The target in this talk was an RNA-binding protein from the Sulfolobaceae, a family of archaea, and the stretch shown here may be only one domain of it.

Target sequence: MSLRTKGIDAYGHMGWFTVHCRICNRSLRIGIDVVYKCPKCEKKYNAYFCEADKRTLKGKCPYCGSDLVPVI

The site combined two kinds of surface. One was nonpolar and aromatic, made up of the target's Ile23, Tyr45, Leu57, Pro62 and Tyr63. The other was polar and mostly positive, with the target's Arg22, Lys44 and Lys58 around it and a single acidic residue, Asp53. Asn25, Cys24 and Thr56 completed the surface.

The binder was a minibinder of 89 residues, and three of its helices faced the target.

Starting binder sequence: SSEEAIPKAIAIAAALIAALEDGDDDQIERLMERLAGILRKVIKNADEDSELFRILKRQLKRLLKKLKKRGDKDAKRIAKIVEKVLKKS

A model of the two together, with the target as the first chain:
Amino acid sequence: MSLRTKGIDAYGHMGWFTVHCRICNRSLRIGIDVVYKCPKCEKKYNAYFCEADKRTLKGKCPYCGSDLVPVI
Amino acid sequence: SSEEAIPKAIAIAAALIAALEDGDDDQIERLMERLAGILRKVIKNADEDSELFRILKRQLKRLLKKLKKRGDKDAKRIAKIVEKVLKKS
Repeated sequence: MSLRTKGIDAYGHMGWFTVHCRICNRSLRIGIDVVYKCPKCEKKYNAYFCEADKRTLKGKCPYCGSDLVPVI
Repeated sequence: SSEEAIPKAIAIAAALIAALEDGDDDQIERLMERLAGILRKVIKNADEDSELFRILKRQLKRLLKKLKKRGDKDAKRIAKIVEKVLKKS
């Protein structure tokens, strides 16, 4: 997994798996928080979204229109 | 910086369009304020020839129609900022 931010996961203080919601800028810890991504735009536009904003977007990527999928 | 402003603006505009369609006033208020802030950064620094800028303009044209339909004081204020971005070439 490629990371945008270095760190330790939430159980160890910082997450090297932390991303930010593109809409609200909330920090999202992969493997801990509920995170959605656009599979096509993830790496190009850092297309990660919190659950609340995924719902606001009606589950659609704002860049390409693809369905947002959970990050596991 | 300016490279992050356009992707954020696209996402916020799409969310605001959806909130306007649903009439979700709390989300509309939140997203209008976020959009105003990010669009000022876009105006200052945008690469007007980028593919993302073209996507943003398309989304802002859709948004502008809904803002004009809503027509309240805040929607008119956001519409003016949107129009400034759309005038950039």

In the starting model, helix 1 of the binder did most of the work. Pro7, Ile10, Ala11, Ile12 and Ala14 lay against the target's nonpolar residues, and the backbone of Pro7 hydrogen-bonded to the target's Tyr63. Around them sat charged pairs: binder Glu4 with target Arg22, Glu21 and Asp22 with Lys58, Arg30 with Asp53, and Glu51 with Lys44. On helix 3, binder Leu52 rested on the target's Tyr45.

Every structure and every binding effect described here was computed, not measured, and would need experiments to confirm it. Each variant was compared with the running best, which at the outset was the starting design.

The first variant carried p.Ala11Trp, in the middle of helix 1, and it was predicted to bind far worse than the running best. The original alanine touched the target's Arg22, Ile23 and Pro62. With tryptophan there, the model no longer placed the binder reliably, so there were no new contacts to read. A likely reason is bulk: tryptophan is far larger than alanine, and this spot lies close against the target. The starting design remained the running best.

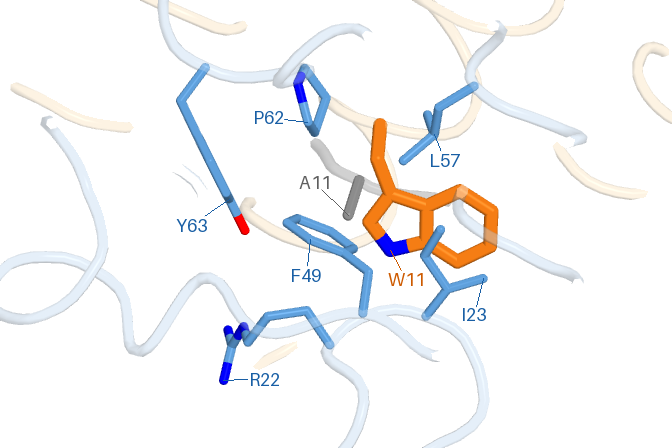
Close-up of p.Ala11Trp, with the old side chain in gray, the new one in orange and target residues Arg22, Ile23, Phe49, Leu57, Pro62 and Tyr63 in blue. The close-ups each come from a single predicted structure, whose polar contacts are dashed; the description keeps to bonds found in a majority of the models.

Next came p.Glu21Asp, further along helix 1, and the calculation called it neutral. Glu21 had formed a salt bridge with the target's Lys58. Aspartate keeps the negative charge but is one carbon shorter, which may be why it held no lasting contact with the target. Losing that salt bridge made no visible difference to predicted binding, and the running best was unchanged.

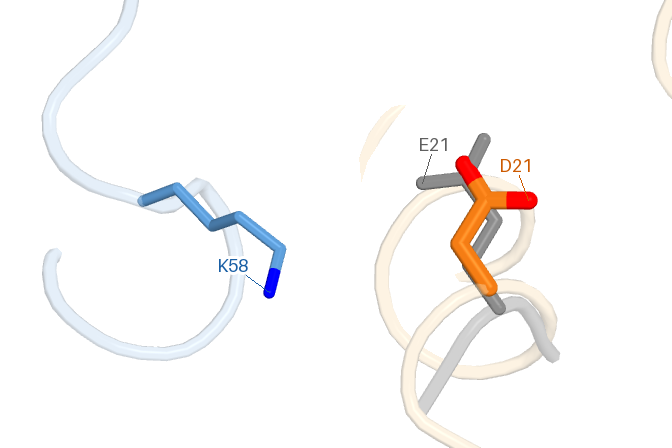
Close-up of p.Glu21Asp beside target residue Lys58.

The substitution p.Lys8Glu reversed a charge near the start of helix 1, and it too was predicted to be neutral. The lysine had lain along the target's Arg22, a pairing of two positive residues. The glutamate had the opposite charge to Arg22, yet it made only slight contact with it and with the target's Tyr63. Elsewhere, binder Gln27 gained a hydrogen bond to the target's Thr56, while binder Ala11 lost its contact with Ile23. Those shifts may have offset each other. Lys8 stayed.

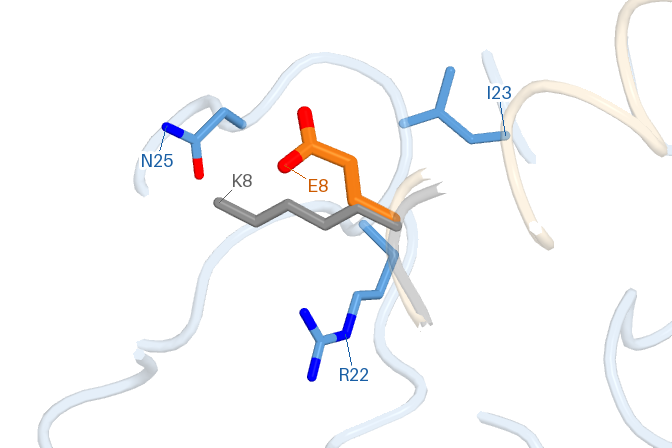
Close-up of p.Lys8Glu with target residues Arg22, Ile23 and Asn25.

On helix 3, p.Glu51Arg was likewise predicted to bind about as well as the running best. Glu51 had paired with the target's Lys44, and the arginine put a second positive charge near that lysine. Charge alone would lead one to expect a loss, but none was predicted, so this salt bridge may contribute little to the computed binding. The starting design was still the one to beat.

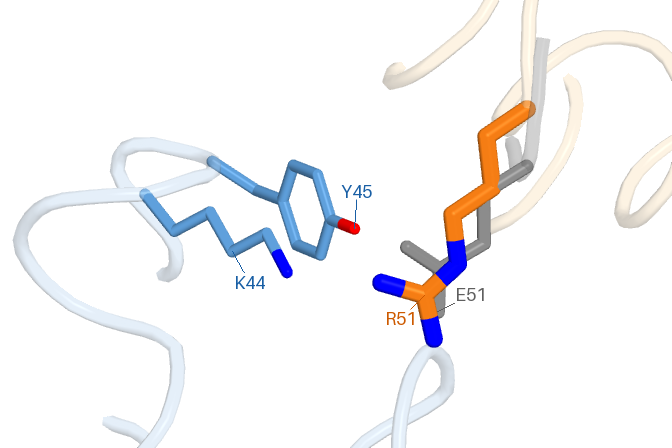
Close-up of p.Glu51Arg with target residues Lys44 and Tyr45.

The variant p.Ala18Val, on helix 1, brought no predicted change either. Ala18 had only grazed the target's Thr56 and Lys58. The larger valine made fuller contact with Lys58, but a nonpolar side chain has little to offer a charged one, which may be why the extra contact earned nothing. Alanine remained at 18.

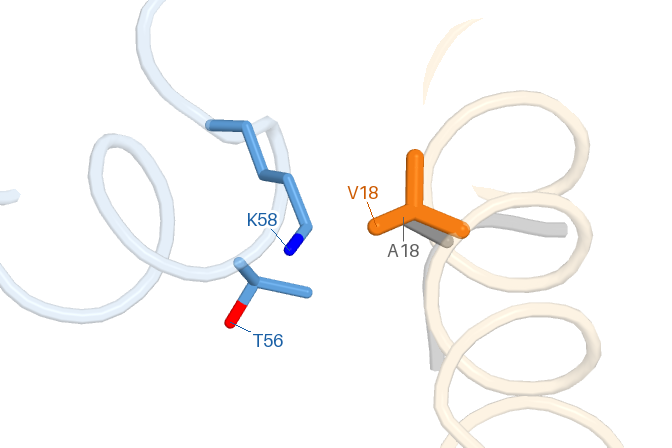
Close-up of p.Ala18Val with target residues Thr56 and Lys58.

Position 11 then came up again, this time as p.Ala11Lys, and the calculation strongly disfavored it. As with tryptophan, the binder could not be placed dependably, and alanine's contacts with the target's Arg22, Ile23 and Pro62 could not be traced in the new model. Lysine is long and positively charged, and it would have sat among nonpolar residues and next to the positive Arg22, which plausibly explains the large predicted loss. The running best kept its alanine.

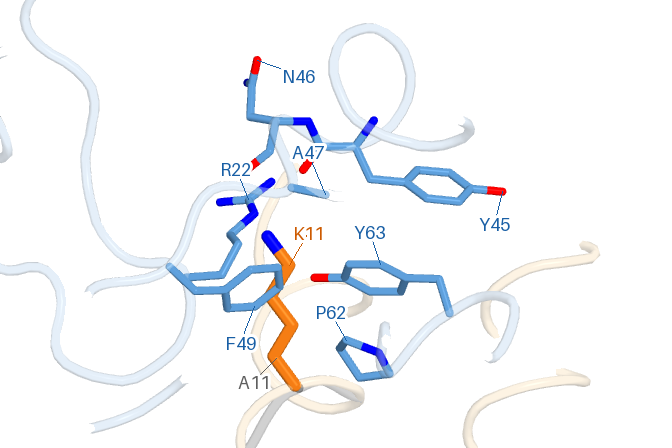
Close-up of p.Ala11Lys, laid onto the earlier design's pose, with target residues Arg22, Tyr45, Asn46, Ala47, Phe49, Pro62 and Tyr63.

With p.Leu52Glu, on helix 3, the variant was predicted to bind better than the running best, by a clear margin. The leucine had rested on the target's Tyr45, and the glutamate did the same. The one recorded gain was at the other end of the interface, where binder Pro7 now also met Tyr45. That is a modest change for a clear improvement, so the contacts explain it only in part. Glu52 was carried forward, and the running best was now the starting design with this one substitution.

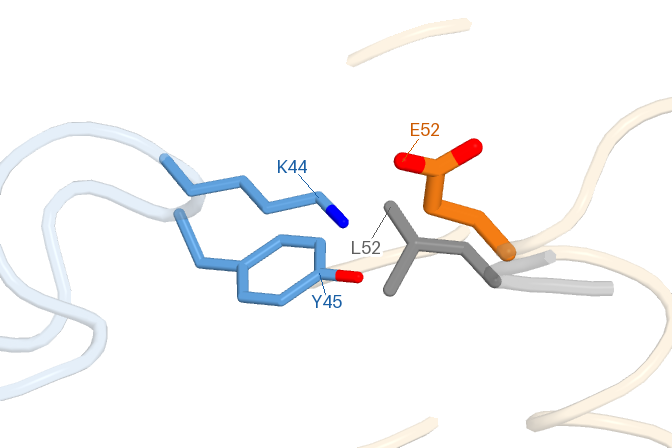
Close-up of p.Leu52Glu with target residues Lys44 and Tyr45.

On that new background, p.Ala11Gly was predicted to bind far more weakly. Alanine had been in contact with the target's Pro62, whereas glycine only brushed Ile23, Leu57, Pro62 and Tyr63. The side chain of binder Gln59 did gain a hydrogen bond to the backbone of Pro62, but this did not rescue the prediction. Glycine has no side chain beyond a hydrogen, so the likely cost was the small nonpolar contact that alanine supplied. The design with Glu52 stood.

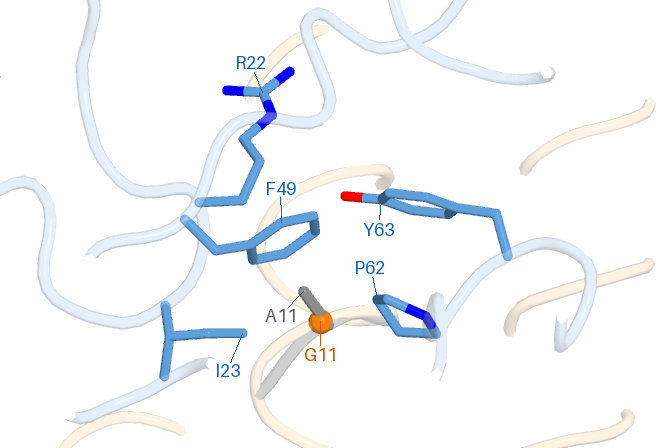
Close-up of p.Ala11Gly with target residues Arg22, Ile23, Phe49, Pro62 and Tyr63.

The next variant, p.Pro7Asp, near the start of helix 1, was predicted to be neutral. Proline had touched the target's Tyr45 and Tyr63, and its backbone had hydrogen-bonded to Tyr63. Aspartate kept the backbone bond and the contact with Tyr45, and it added a salt bridge with the target's Arg22. Meanwhile, binder Glu51 lost its salt bridge with Lys44. One ion pair gained and another lost may account for the even result. Pro7 was retained.

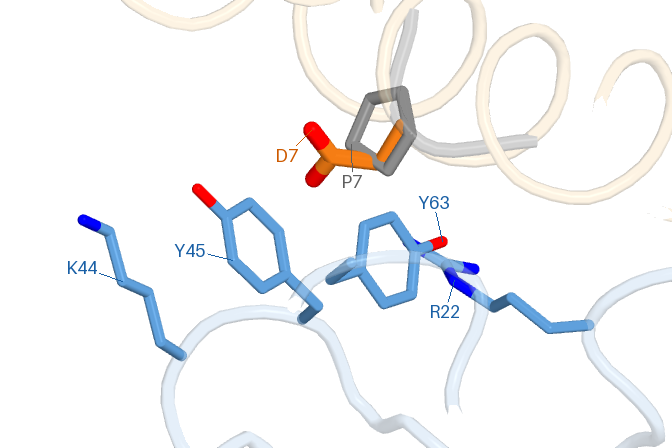
Close-up of p.Pro7Asp with target residues Arg22, Lys44, Tyr45 and Tyr63.

One helical turn beyond position 11, p.Ala15Ser was predicted to be strongly deleterious. Before and after, the residue made the same light contacts with the target's Ile23, Thr56 and Leu57, and Gln59 even gained its bond to the backbone of Pro62. The listed contacts therefore do not explain the drop. Serine differs from alanine by one hydroxyl, and a polar group beside Ile23 and Leu57 may be unwelcome. Ala15 was left in place.

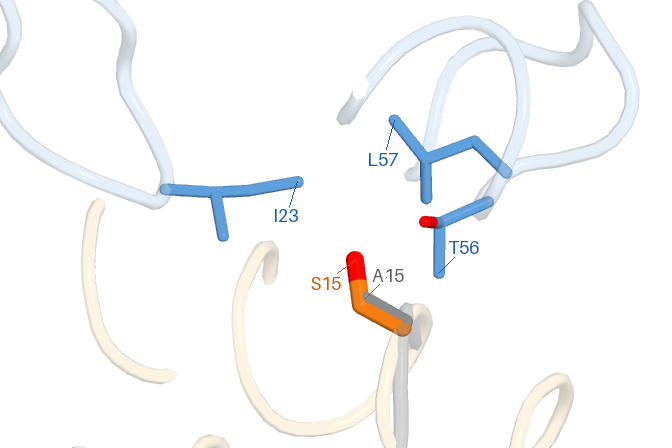
Close-up of p.Ala15Ser with target residues Ile23, Thr56 and Leu57.

Position 18 returned as p.Ala18Gly, and the calculation favored it clearly over the running best. Glycine, like alanine, only grazed the target's Thr56 and Lys58, so the change was not local. Binder Ile10 now met Pro62, Ala15 met Ile23, and Gln27 hydrogen-bonded to Thr56. Against that, Ala11 lost its contact with Pro62, and the salt bridges from Glu21 to Lys58 and from Arg30 to Asp53 disappeared. Nonpolar contact may have been worth more than the lost ion pairs, though the contacts do not settle it. Gly18 joined Glu52 in the running best.

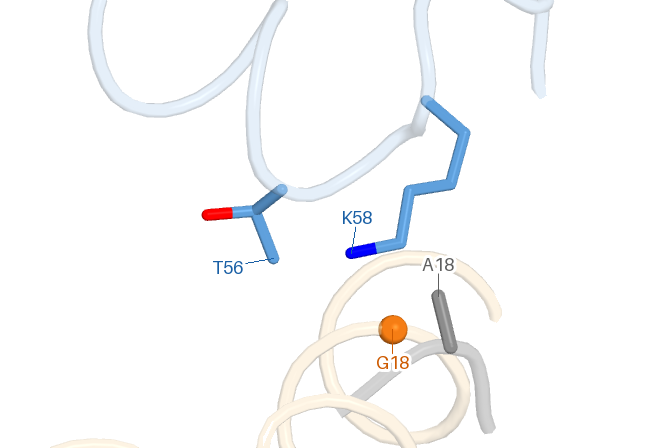
Close-up of p.Ala18Gly with target residues Thr56 and Lys58.

Then p.Glu52Pro, on helix 3, left predicted binding essentially level. Proline rested on the target's Tyr45 just as glutamate had, which fits the unchanged result. It also suggests that a negative charge at 52 was not essential to the computed binding. Glu52 was kept.

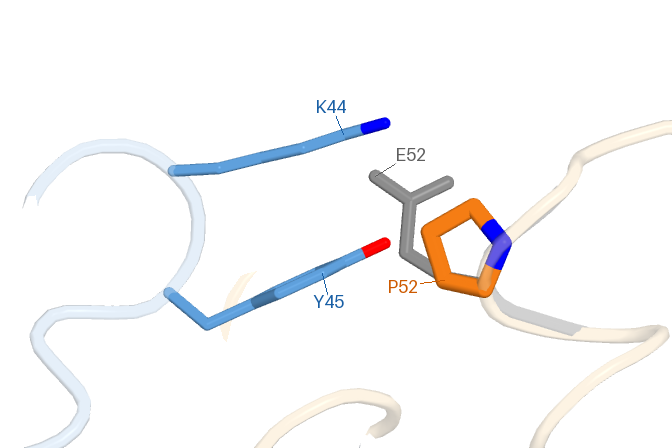
Close-up of p.Glu52Pro with target residues Lys44 and Tyr45.

Position 21 was revisited with p.Glu21Ile, which was also predicted to be neutral. In the running best, Glu21 no longer held its salt bridge and only skimmed the target's Lys58. Isoleucine did the same, so there was probably little contact to lose. The glutamate stayed.

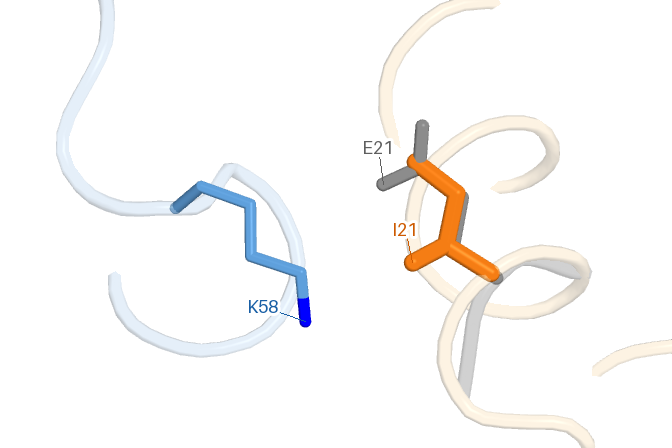
Close-up of p.Glu21Ile beside target residue Lys58.

An aromatic residue at the start of helix 1, p.Pro7Tyr, gave no predicted gain or loss. The backbone bond to the target's Tyr63 survived, as did the contact with Tyr45, and the tyrosine also reached Arg22. Binder Glu52 picked up a salt bridge with Lys44, while Ile12 lost its contact with Ile23. As these changes pulled in opposite directions, they may have balanced out. Proline held its place.

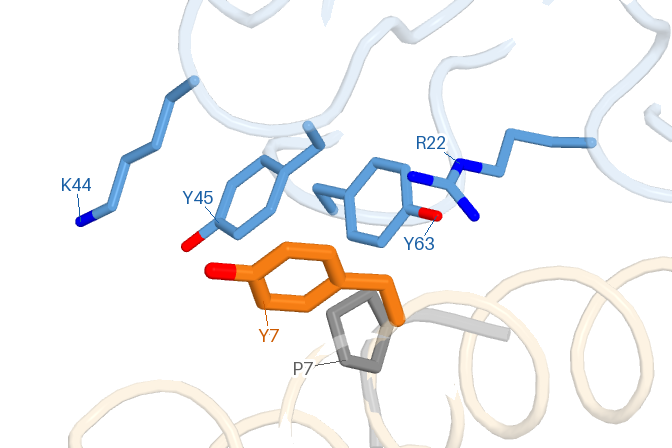
Close-up of p.Pro7Tyr with target residues Arg22, Lys44, Tyr45 and Tyr63.

The variant p.Asp22Gly, towards the end of helix 1, was predicted to bind about as tightly as the running best. Asp22 had formed a salt bridge with the target's Lys58, and glycine, with no side chain to offer, made no lasting contact. This ion pair, too, seems to have added little to the computed binding. Asp22 remained.

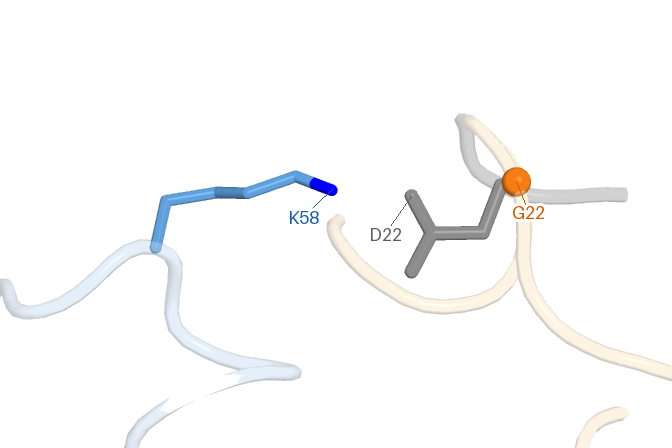
Close-up of p.Asp22Gly beside target residue Lys58.

Finally, p.Ala11Leu was predicted to be neutral. In the running best, Ala11 touched only the target's Arg22, while leucine reached Arg22, Phe49, Pro62 and Tyr63. Glu52 also gained a salt bridge with Lys44. On the other side, Ile12 lost its contact with Ile23, and binder Lys8 came close to the positively charged Arg22. Leucine is nonpolar and smaller than tryptophan, which may be why it was tolerated, but its wider contact brought no predicted benefit.

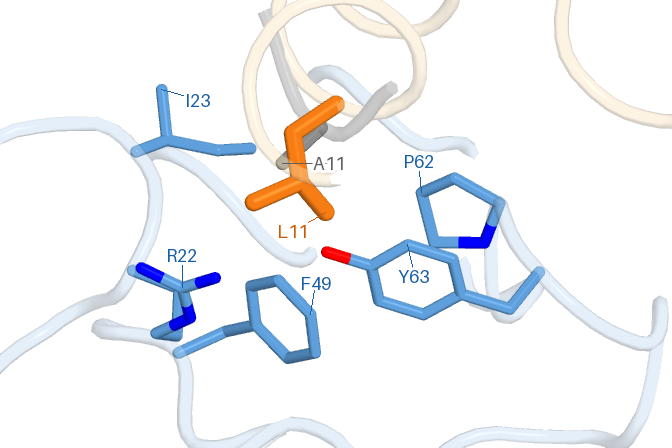
Close-up of p.Ala11Leu with target residues Arg22, Ile23, Phe49, Pro62 and Tyr63.

The overall best was therefore the starting design with p.Leu52Glu and p.Ala18Gly, and together they were predicted to bind far better than the start.

Final binder sequence: SSEEAIPKAIAIAAALIGALEDGDDDQIERLMERLAGILRKVIKNADEDSEEFRILKRQLKRLLKKLKKRGDKDAKRIAKIVEKVLKKS

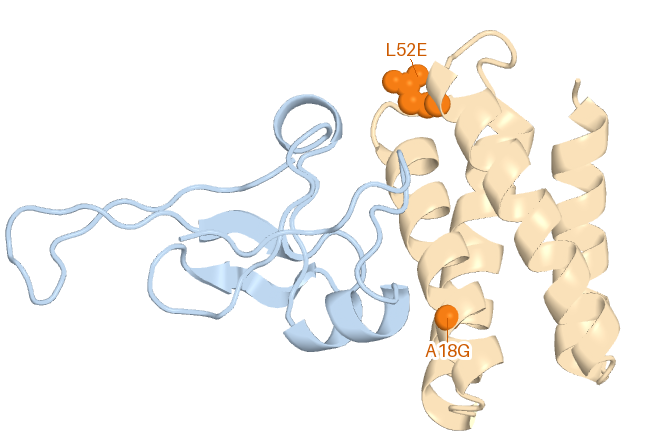
The whole final complex, with the target in pale blue, the binder in pale orange and the side chains that differ from the start, at positions 18 and 52, as orange spheres.

As for what this target wants from a binder, the predictions favor a close, nonpolar helix 1 set against the target's Ile23, Pro62 and Tyr63. Position 11 needs a small or medium nonpolar side chain: alanine served, leucine matched it in the final background, and tryptophan, lysine and glycine were all heavily disfavored in earlier ones. Position 15 should stay alanine, since even serine was costly. At position 18, glycine was favored over alanine, while valine, tried in the starting design, added nothing.

On helix 3, glutamate was favored over leucine at position 52, next to the target's Tyr45. Proline did equally well there, so the lesson is to avoid leucine rather than to insist on a charge. Position 7 is forgiving: proline, aspartate and tyrosine all kept the backbone bond to the target's Tyr63 and were predicted to bind alike.

The charged rim mattered less than it looks. Single changes at positions 8, 21, 22 and 51 were all predicted to be neutral, even where a salt bridge to Lys44 or Lys58 was lost. They were never changed together, so their combined worth is unknown. What to avoid, on these predictions, is bulk, charge or a bare glycine at position 11, and added polarity at position 15.